The target is the pyrin domain of mouse Pyrin and HIN domain-containing protein 1.

Target sequence: MVNEYKRIVLLTGLMGINDHDFRMVKSLLSKELKLNRMQDQYDRVKIADLMEDKFPKDAGVDQLIKLYKQIPGLGDIANKLKNEKAK

Starting minibinder: SKYSKKDLKVLKKEARRVLKAGVKEVKRMAEALGANEQSIQEVRDLNGHIEYQLKRIGKMSPERFVKEVEANKKFIKLMGKHIVDNLLDQ

Predicted complex (target, then binder):
């Protein structure tokens, strides 16, 4: 069963963006998640798993909101993440 | 719109030049700091992202297009700082 964190981060956040934006997200998270040069092997499911391990409770949702406000074109998804977190 | 079709073509050409020059500057900074495999890949990914952004914003009104170009200039600086900071921390 998908927990609330996994639903918001994976289904709304990571699956809601295209591959160009996803590569930027992986780059911006690479140090925190210890992603090496093999970033192409880290798909959205794996990144969500790593974020669940790294960011306790809903902190991973806050991290995505912050990043998506900085990536041009992702403001609407950042708002969607914020709204889903508040429920 | 106050922009003619000819004005829009010039605006798009200039935006491409400015944004690609920004990516090239990030590449040169990473190279000067002893770029590793990860930073090289991140610069390539940034370049591909800027090509995507130019296509995405190319359909917008000229007024929105200009704002999105400025947002992309800020984003390139942010990614450049990220890449440089990671190289300095190794």
């Amino acid at each position: 069963m998908v927990n609330e964190y996994k639903r918001i981060v994976l289904l709304t956040g990571l699956m809601g963006i295209n591959d160009h934006d996803f590569r930027m997200v992986k780059s911006l998270l690479s140090k925190e998640l210890k992603l090496n040069r093999m970033q192409d092997q880290y798909d959205r499911v794996k990144i969500a798993d790593l974020m669940e391990d790294k960011f306790p409770k809903d902190a991973g949702v806050d991290q995505l909101i912050k990043l998506y406000k900085q990536i041009p074109g992702l403001g609407d998804i950042a708002n969607k993440l914020k709204n889903e977190k508040a429920k | 719109s106050k922009y003619s079709k000819k004005d829009l073509k010039v605006l798009k050409k200039e935006a491409r030049r400015v944004l690609k020059a920004g990516v090239k500057e990030v590449k040169r900074m990473a190279e000067a700091l002893g770029a590793n495999e990860q930073s090289i890949q991140e610069v390539r990914d940034l370049n591909g992202h800027i090509e995507y952004q130019l296509k995405r914003i190319g359909k917008m009104s000229p007024e929105r297009f200009v704002k999105e170009v400025e947002a992309n200039k800020k984003f390139i600086k942010l990614m450049g700082k990220h890449i440089v900071d990671n190289l300095l921390d190794q």

Every structure and outcome here is a computed prediction, untested at the bench.

The first trial makes Gly48→Thr + Gln53→Glu in the binder's second helix. Gly48 only grazes target His20, while Gln53 hydrogen-bonds to the backbone of target Pro72. The prediction places the pair about level with the start, which remains the working design. Thr48 rests against His20, and Glu53 lies against Pro72 without the hydrogen bond, so small gains and losses may cancel.

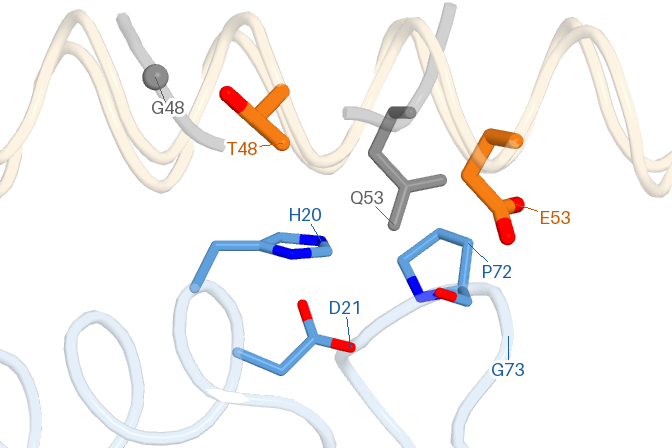
Gly48→Thr + Gln53→Glu near target His20 and Pro72, with old side chains gray, new ones orange and target residues blue. Here and below, any dashes link polar atoms that lie close in one sampled model; the text counts only contacts that most of the models share.

Next comes Gln53→Trp + Ala71→Val, replacing that same hydrogen-bonding glutamine and a third-helix alanine that sits against target Pro72. The computed verdict is a large loss. Val71 keeps its contact, but Trp53 hardly reaches the proline. Extra bulk may fit poorly around this target loop, though neither change is tested alone.

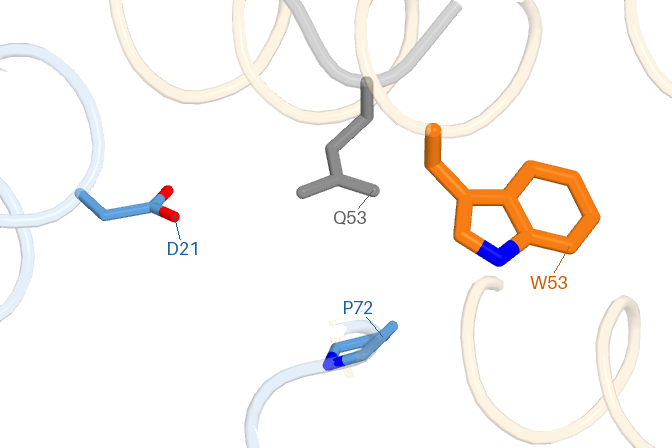
Gln53→Trp beside target Asp21 and Pro72.

Gln53→Arg + Arg56→Lys revisits the glutamine, along with an arginine that brushes target Pro72 and Gly73. Predicted binding is weaker than the working design's. Arg53 leans on Pro72 without bonding to its backbone, and Lys56 has no lasting contact. Glu53 lost that bond with no net penalty, so its absence is probably only part of the explanation.

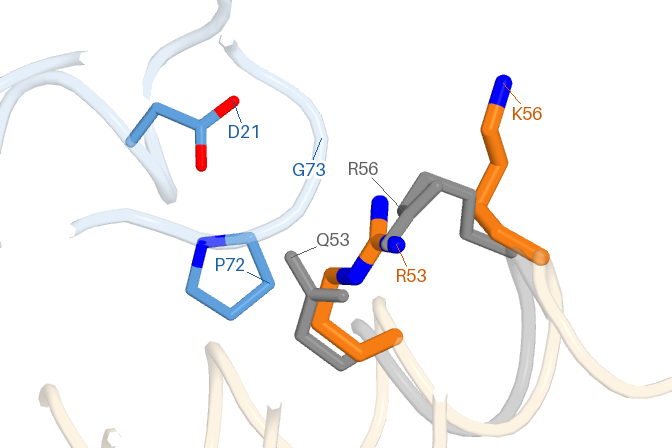
Gln53→Arg + Arg56→Lys with target Asp21, Pro72 and Gly73.

Gly48→Glu + His49→Phe alters two second-helix neighbors. The glycine skims target His20, while the histidine touches target His20 and Met24 and hydrogen-bonds to Asp21. The pair is expected to raise affinity, and both changes enter the working design. Glu48 forms a salt bridge with target Arg23. Phe49 gives up the Asp21 bond but keeps the other contacts and extends to target Ile71 and Pro72. A nonpolar ring plausibly suits this largely greasy patch, although the ring, the new charge pair or both could account for the gain.

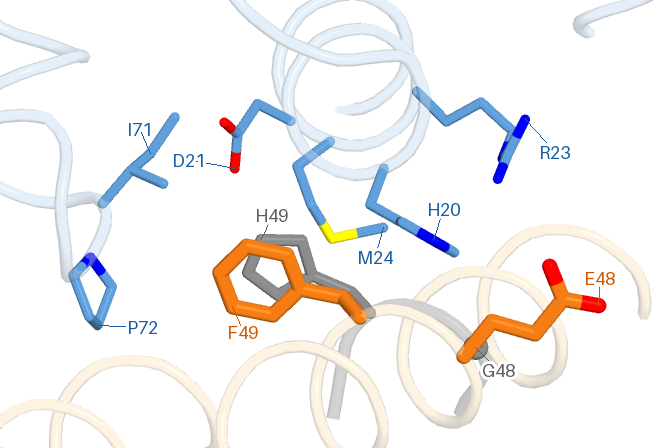
Gly48→Glu + His49→Phe among target His20, Arg23, Met24, Ile71 and Pro72.

Val10→Glu + Gln38→Arg + His82→Asn spans all three helices. Val10 has no stable target contact, Gln38 hydrogen-bonds to target Ser30, and His82 hydrogen-bonds to target Ser27 while resting against it and Leu28. In the model, the trio leaves binding essentially unaltered and is not kept. Arg38 and Asn82 preserve those hydrogen bonds, which may explain the tie, and Arg38 also meets target Arg37.

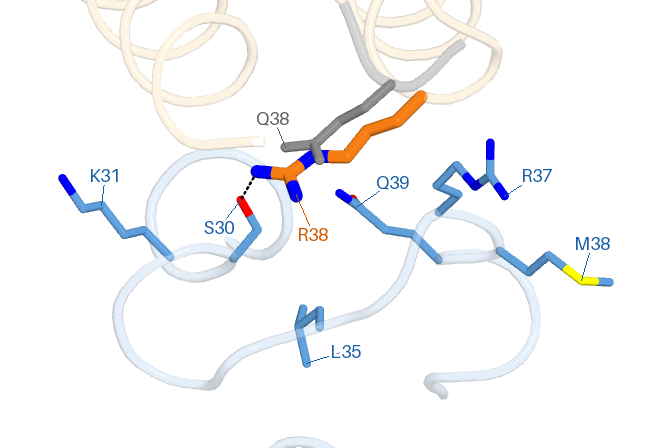
Gln38→Arg near target Ser30 and Arg37.

Asp45→Val replaces a second-helix residue lying against target Arg23. The predicted result is a loss relative to the working design. Val45 touches both Arg23 and target Met24, but binder Phe49 loses contact with target His20. An acid beside the positive arginine seems worth more than added nonpolar contact.

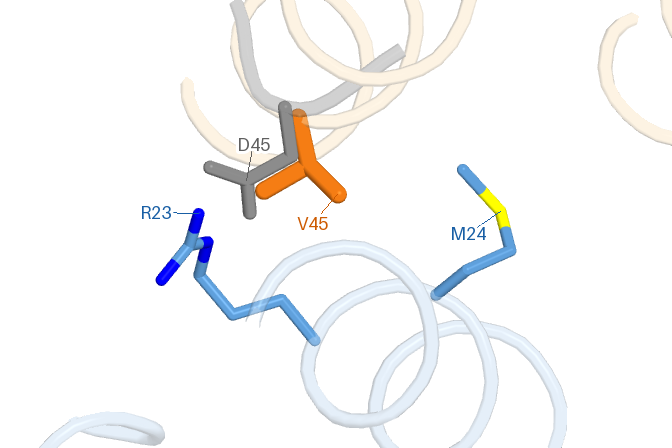
Asp45→Val beside target Arg23 and Met24.

Arg64→Lys changes a third-helix residue with no regular partner on the target. Modelling puts it level with the working design, which stays as it is. The lysine keeps the positive charge and likewise makes no lasting contact.

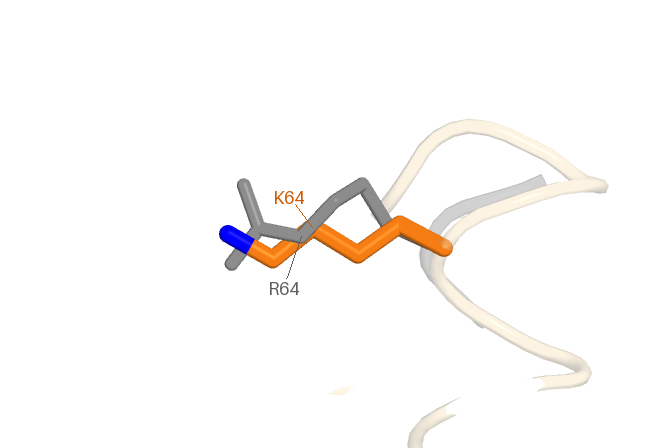
Arg64→Lys, with no target residue close enough to draw.

In Val43→Ile + Asn47→Asp + Met79→Ile, only the methionine starts out engaged, reaching from the third helix to target Met24 and Leu28. The computed call is no real change, and the set is dropped. Ile79 meets the same two residues, suggesting that another hydrophobic side chain can do this job.

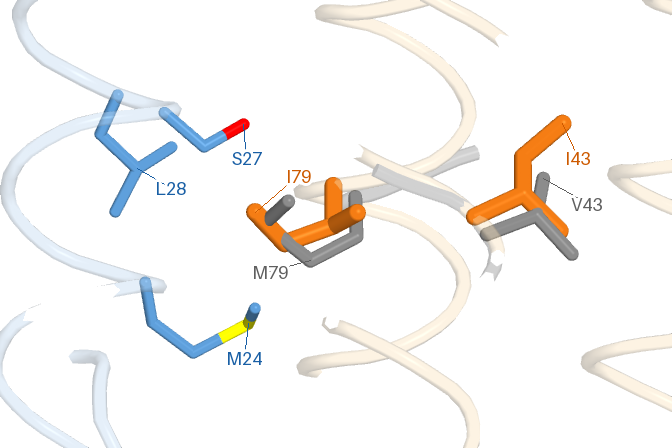
Met79→Ile + Val43→Ile, shown with target Met24, Ser27 and Leu28.

Phe49→Tyr + His82→Asn modifies the ring covering target His20, Met24, Ile71 and Pro72, plus the histidine bonded to target Ser27. Modelled binding is on par with the working design, so neither is adopted. Tyr49 keeps most of the packing and hydrogen-bonds to the Pro72 backbone, while Asn82 holds Ser27. Binder Gln53 and Ala71 stop packing against Pro72, perhaps offsetting the new bond.

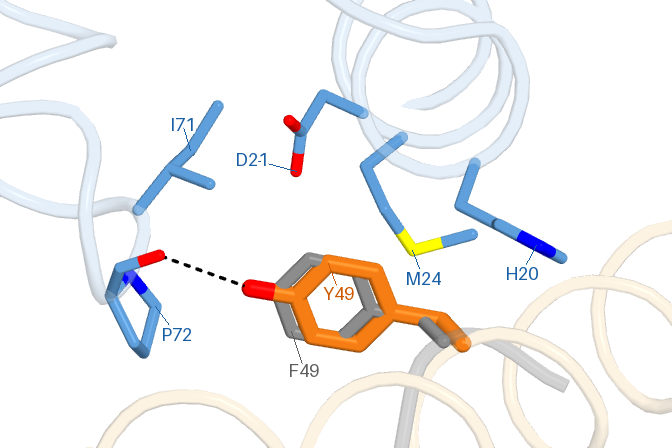
Phe49→Tyr among target His20, Met24, Ile71 and Pro72.

The next trial is Glu37→Tyr + Asp45→Gln + Ala71→Tyr. Binder Glu37 forms a salt bridge with target Arg37, Asp45 adjoins target Arg23, and Ala71 touches target Pro72. Together the changes are expected to lower affinity. Tyr37 lies against target Arg37 and Met38, Gln45 stays by Arg23, and Tyr71 touches target Gln70 and Pro72 while bonding to the Lys69 backbone. Removing two acids near arginines may outweigh these additions, consistent with the Asp45→Val result.

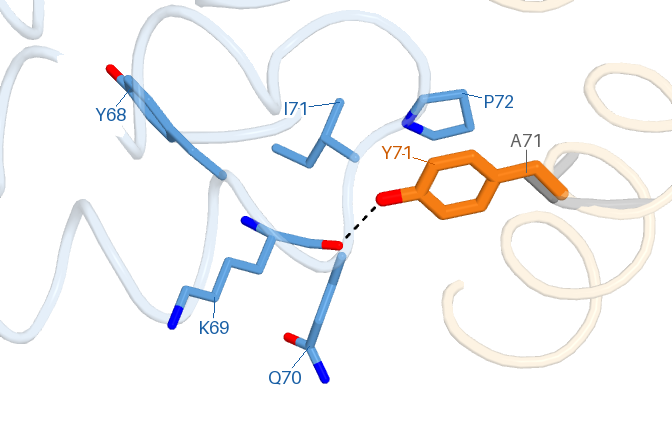
Ala71→Tyr near target Lys69, Gln70 and Pro72.

Ile40→Asp + Val43→Ile + His82→Asn combines two second-helix positions lacking stable target contacts with the histidine on target Ser27 and Leu28. This set slightly boosts predicted binding and is carried forward. Asn82 retains the Ser27 hydrogen bonds and the Leu28 contact, while the other two remain unengaged. The contacts don't explain the gain, and Asn82 has already appeared in two ties.

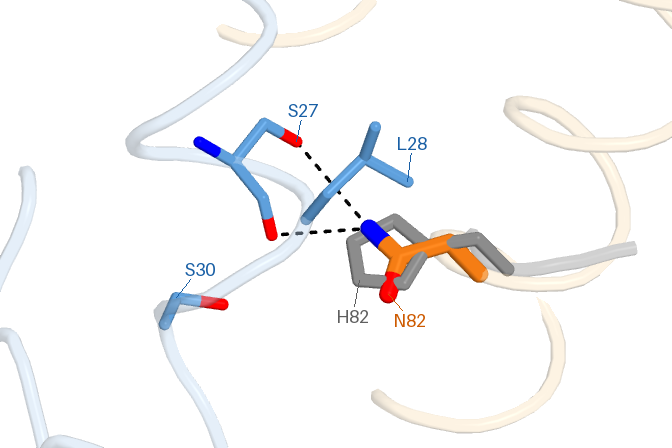
His82→Asn beside target Ser27, Leu28 and Ser30.

Gln38→Arg + Phe49→Arg + Arg64→Glu follows. Gln38 now rests on target Arg37, Phe49 spans the patch around target Met24 and Ile71, and Arg64 has no steady partner. The computed result is a large loss relative to the working design. Arg38 and Arg49 form salt bridges with target Asp40 and Asp21, respectively, and Glu64 stays uninvolved. However, position 49 no longer packs against target His20, Ile71 or Pro72, and binder Glu48 loses its bridge to Arg23. Losing the aromatic ring is a likely cause, though it is not isolated here.

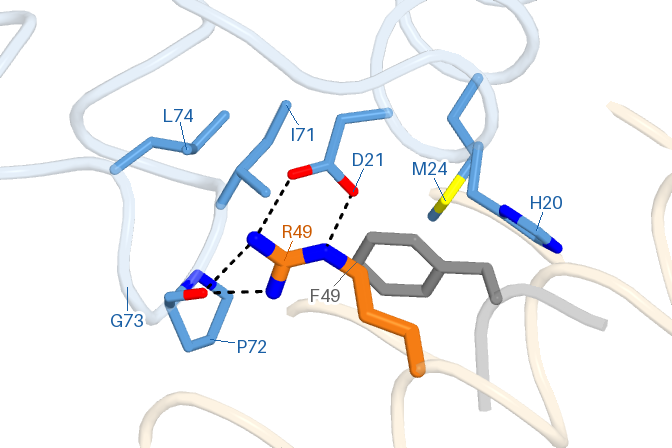
Phe49→Arg with target Asp21, Met24, Ile71 and Pro72.

Glu48→Leu + Tyr52→His + Glu68→Ala replaces the acid paired with target Arg23, a tyrosine that hydrogen-bonds to target Asn18 and touches His20, and a glutamate skimming target Pro72 and Gly73. The prediction places this variant slightly below the working design. Leu48 only grazes His20, and His52 keeps its His20 contact without bonding to Asn18. Either missing polar interaction could explain the dip.

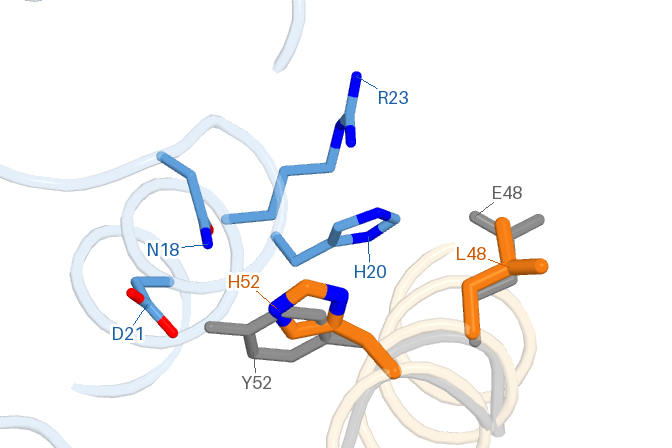
Glu48→Leu + Tyr52→His near target Asn18, His20 and Arg23.

Glu37→Leu changes a residue that, in the current working design, no longer holds a steady target contact. The call from the model is no appreciable change, so glutamate stays. Leu37 settles against target Arg37 as binder Gln38 loses that contact, possibly an even trade.

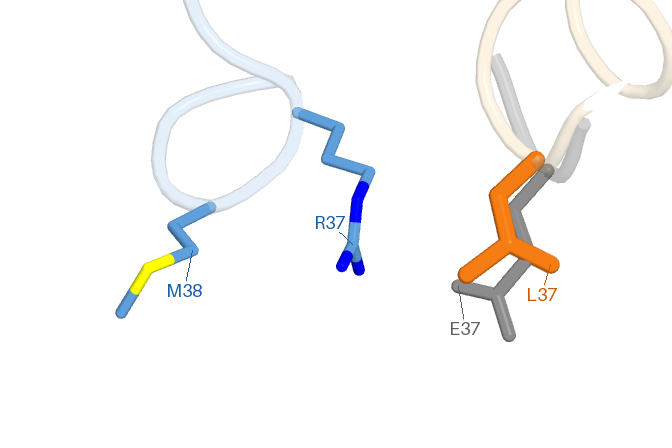
Glu37→Leu beside target Arg37 and Met38.

Tyr52→Asn + Ala71→Leu + Asn82→Met involves three contact points: Tyr52 on target Asn18 and His20, Ala71 on target Pro72, and Asn82 on target Ser27 and Leu28. Predicted binding is far weaker than the working design's. The shorter Asn52 scarcely reaches His20, Leu71 remains on Pro72, and Met82 touches Ser27 and Leu28 without hydrogen bonding. Binder Glu42 also loses its bond to Ser27. The missing bonds to Asn18 and Ser27 offer a plausible reason, and bulk at position 71 may contribute.

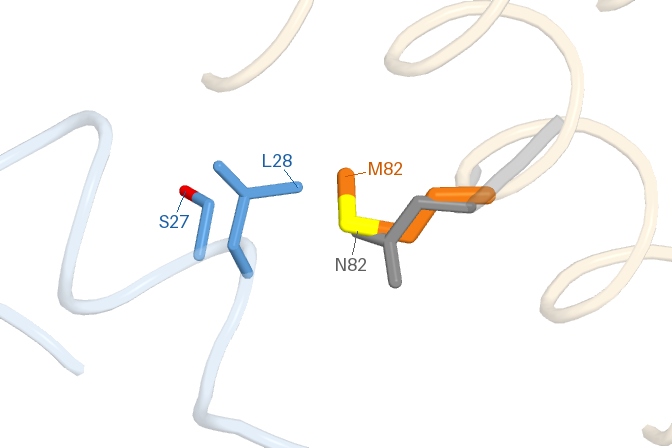
Asn82→Met beside target Ser27 and Leu28.

Met29→Glu alters a first-helix residue with no sustained target contact. It is expected to raise affinity slightly and joins the working design. Glu29 makes no lasting contact either, so the interface offers no direct explanation.

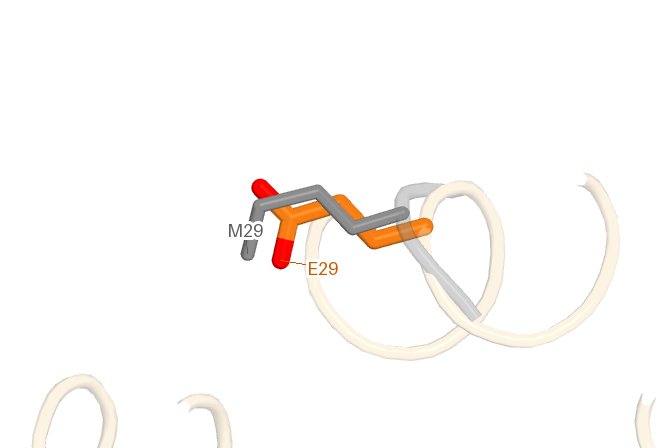
Met29→Glu, with no target residue near enough to show.

The best design overall carries Met29→Glu + Ile40→Asp + Val43→Ile + Gly48→Glu + His49→Phe + His82→Asn. It is predicted to bind far better than the start, and its interface is modelled with confidence.

Final sequence: SKYSKKDLKVLKKEARRVLKAGVKEVKREAEALGANEQSDQEIRDLNEFIEYQLKRIGKMSPERFVKEVEANKKFIKLMGKNIVDNLLDQ

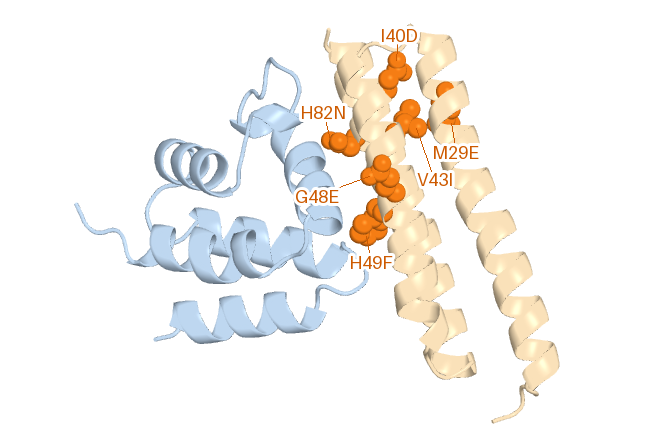
The final complex, with the target pale blue, the binder pale orange and side chains that differ from the start as orange spheres.

For this target, the predictions favor a nonpolar center with polar partners around it, presented by the binder's second and third helices. Binder position 49 suits phenylalanine, or apparently tyrosine, against target Met24, Ile71 and Pro72. Binder Phe75, Leu78 and Met79 extend that hydrophobic surface toward target Leu28, with isoleucine tolerated at 79.

Around this center, the favored designs have acids at binder positions 45 and 48 beside target Arg23, tyrosine at 52 reaching target Asn18, and glutamine at 53 bonding to the Pro72 backbone. Asparagine or histidine at 82 joins binder Glu42 in hydrogen bonding to target Ser27. Binder Asn86 and Asp89 pair with target Ser30 and Lys31, though neither is varied here.

The predictions argue against giving up the acid at 45. More tentatively, because these changes come in combinations, they disfavor arginine at 49, tryptophan or arginine at 53, smaller residues at 52, bigger ones at 71 and methionine at 82. Several losing variants gain new contacts, so each addition is best weighed against what it displaces.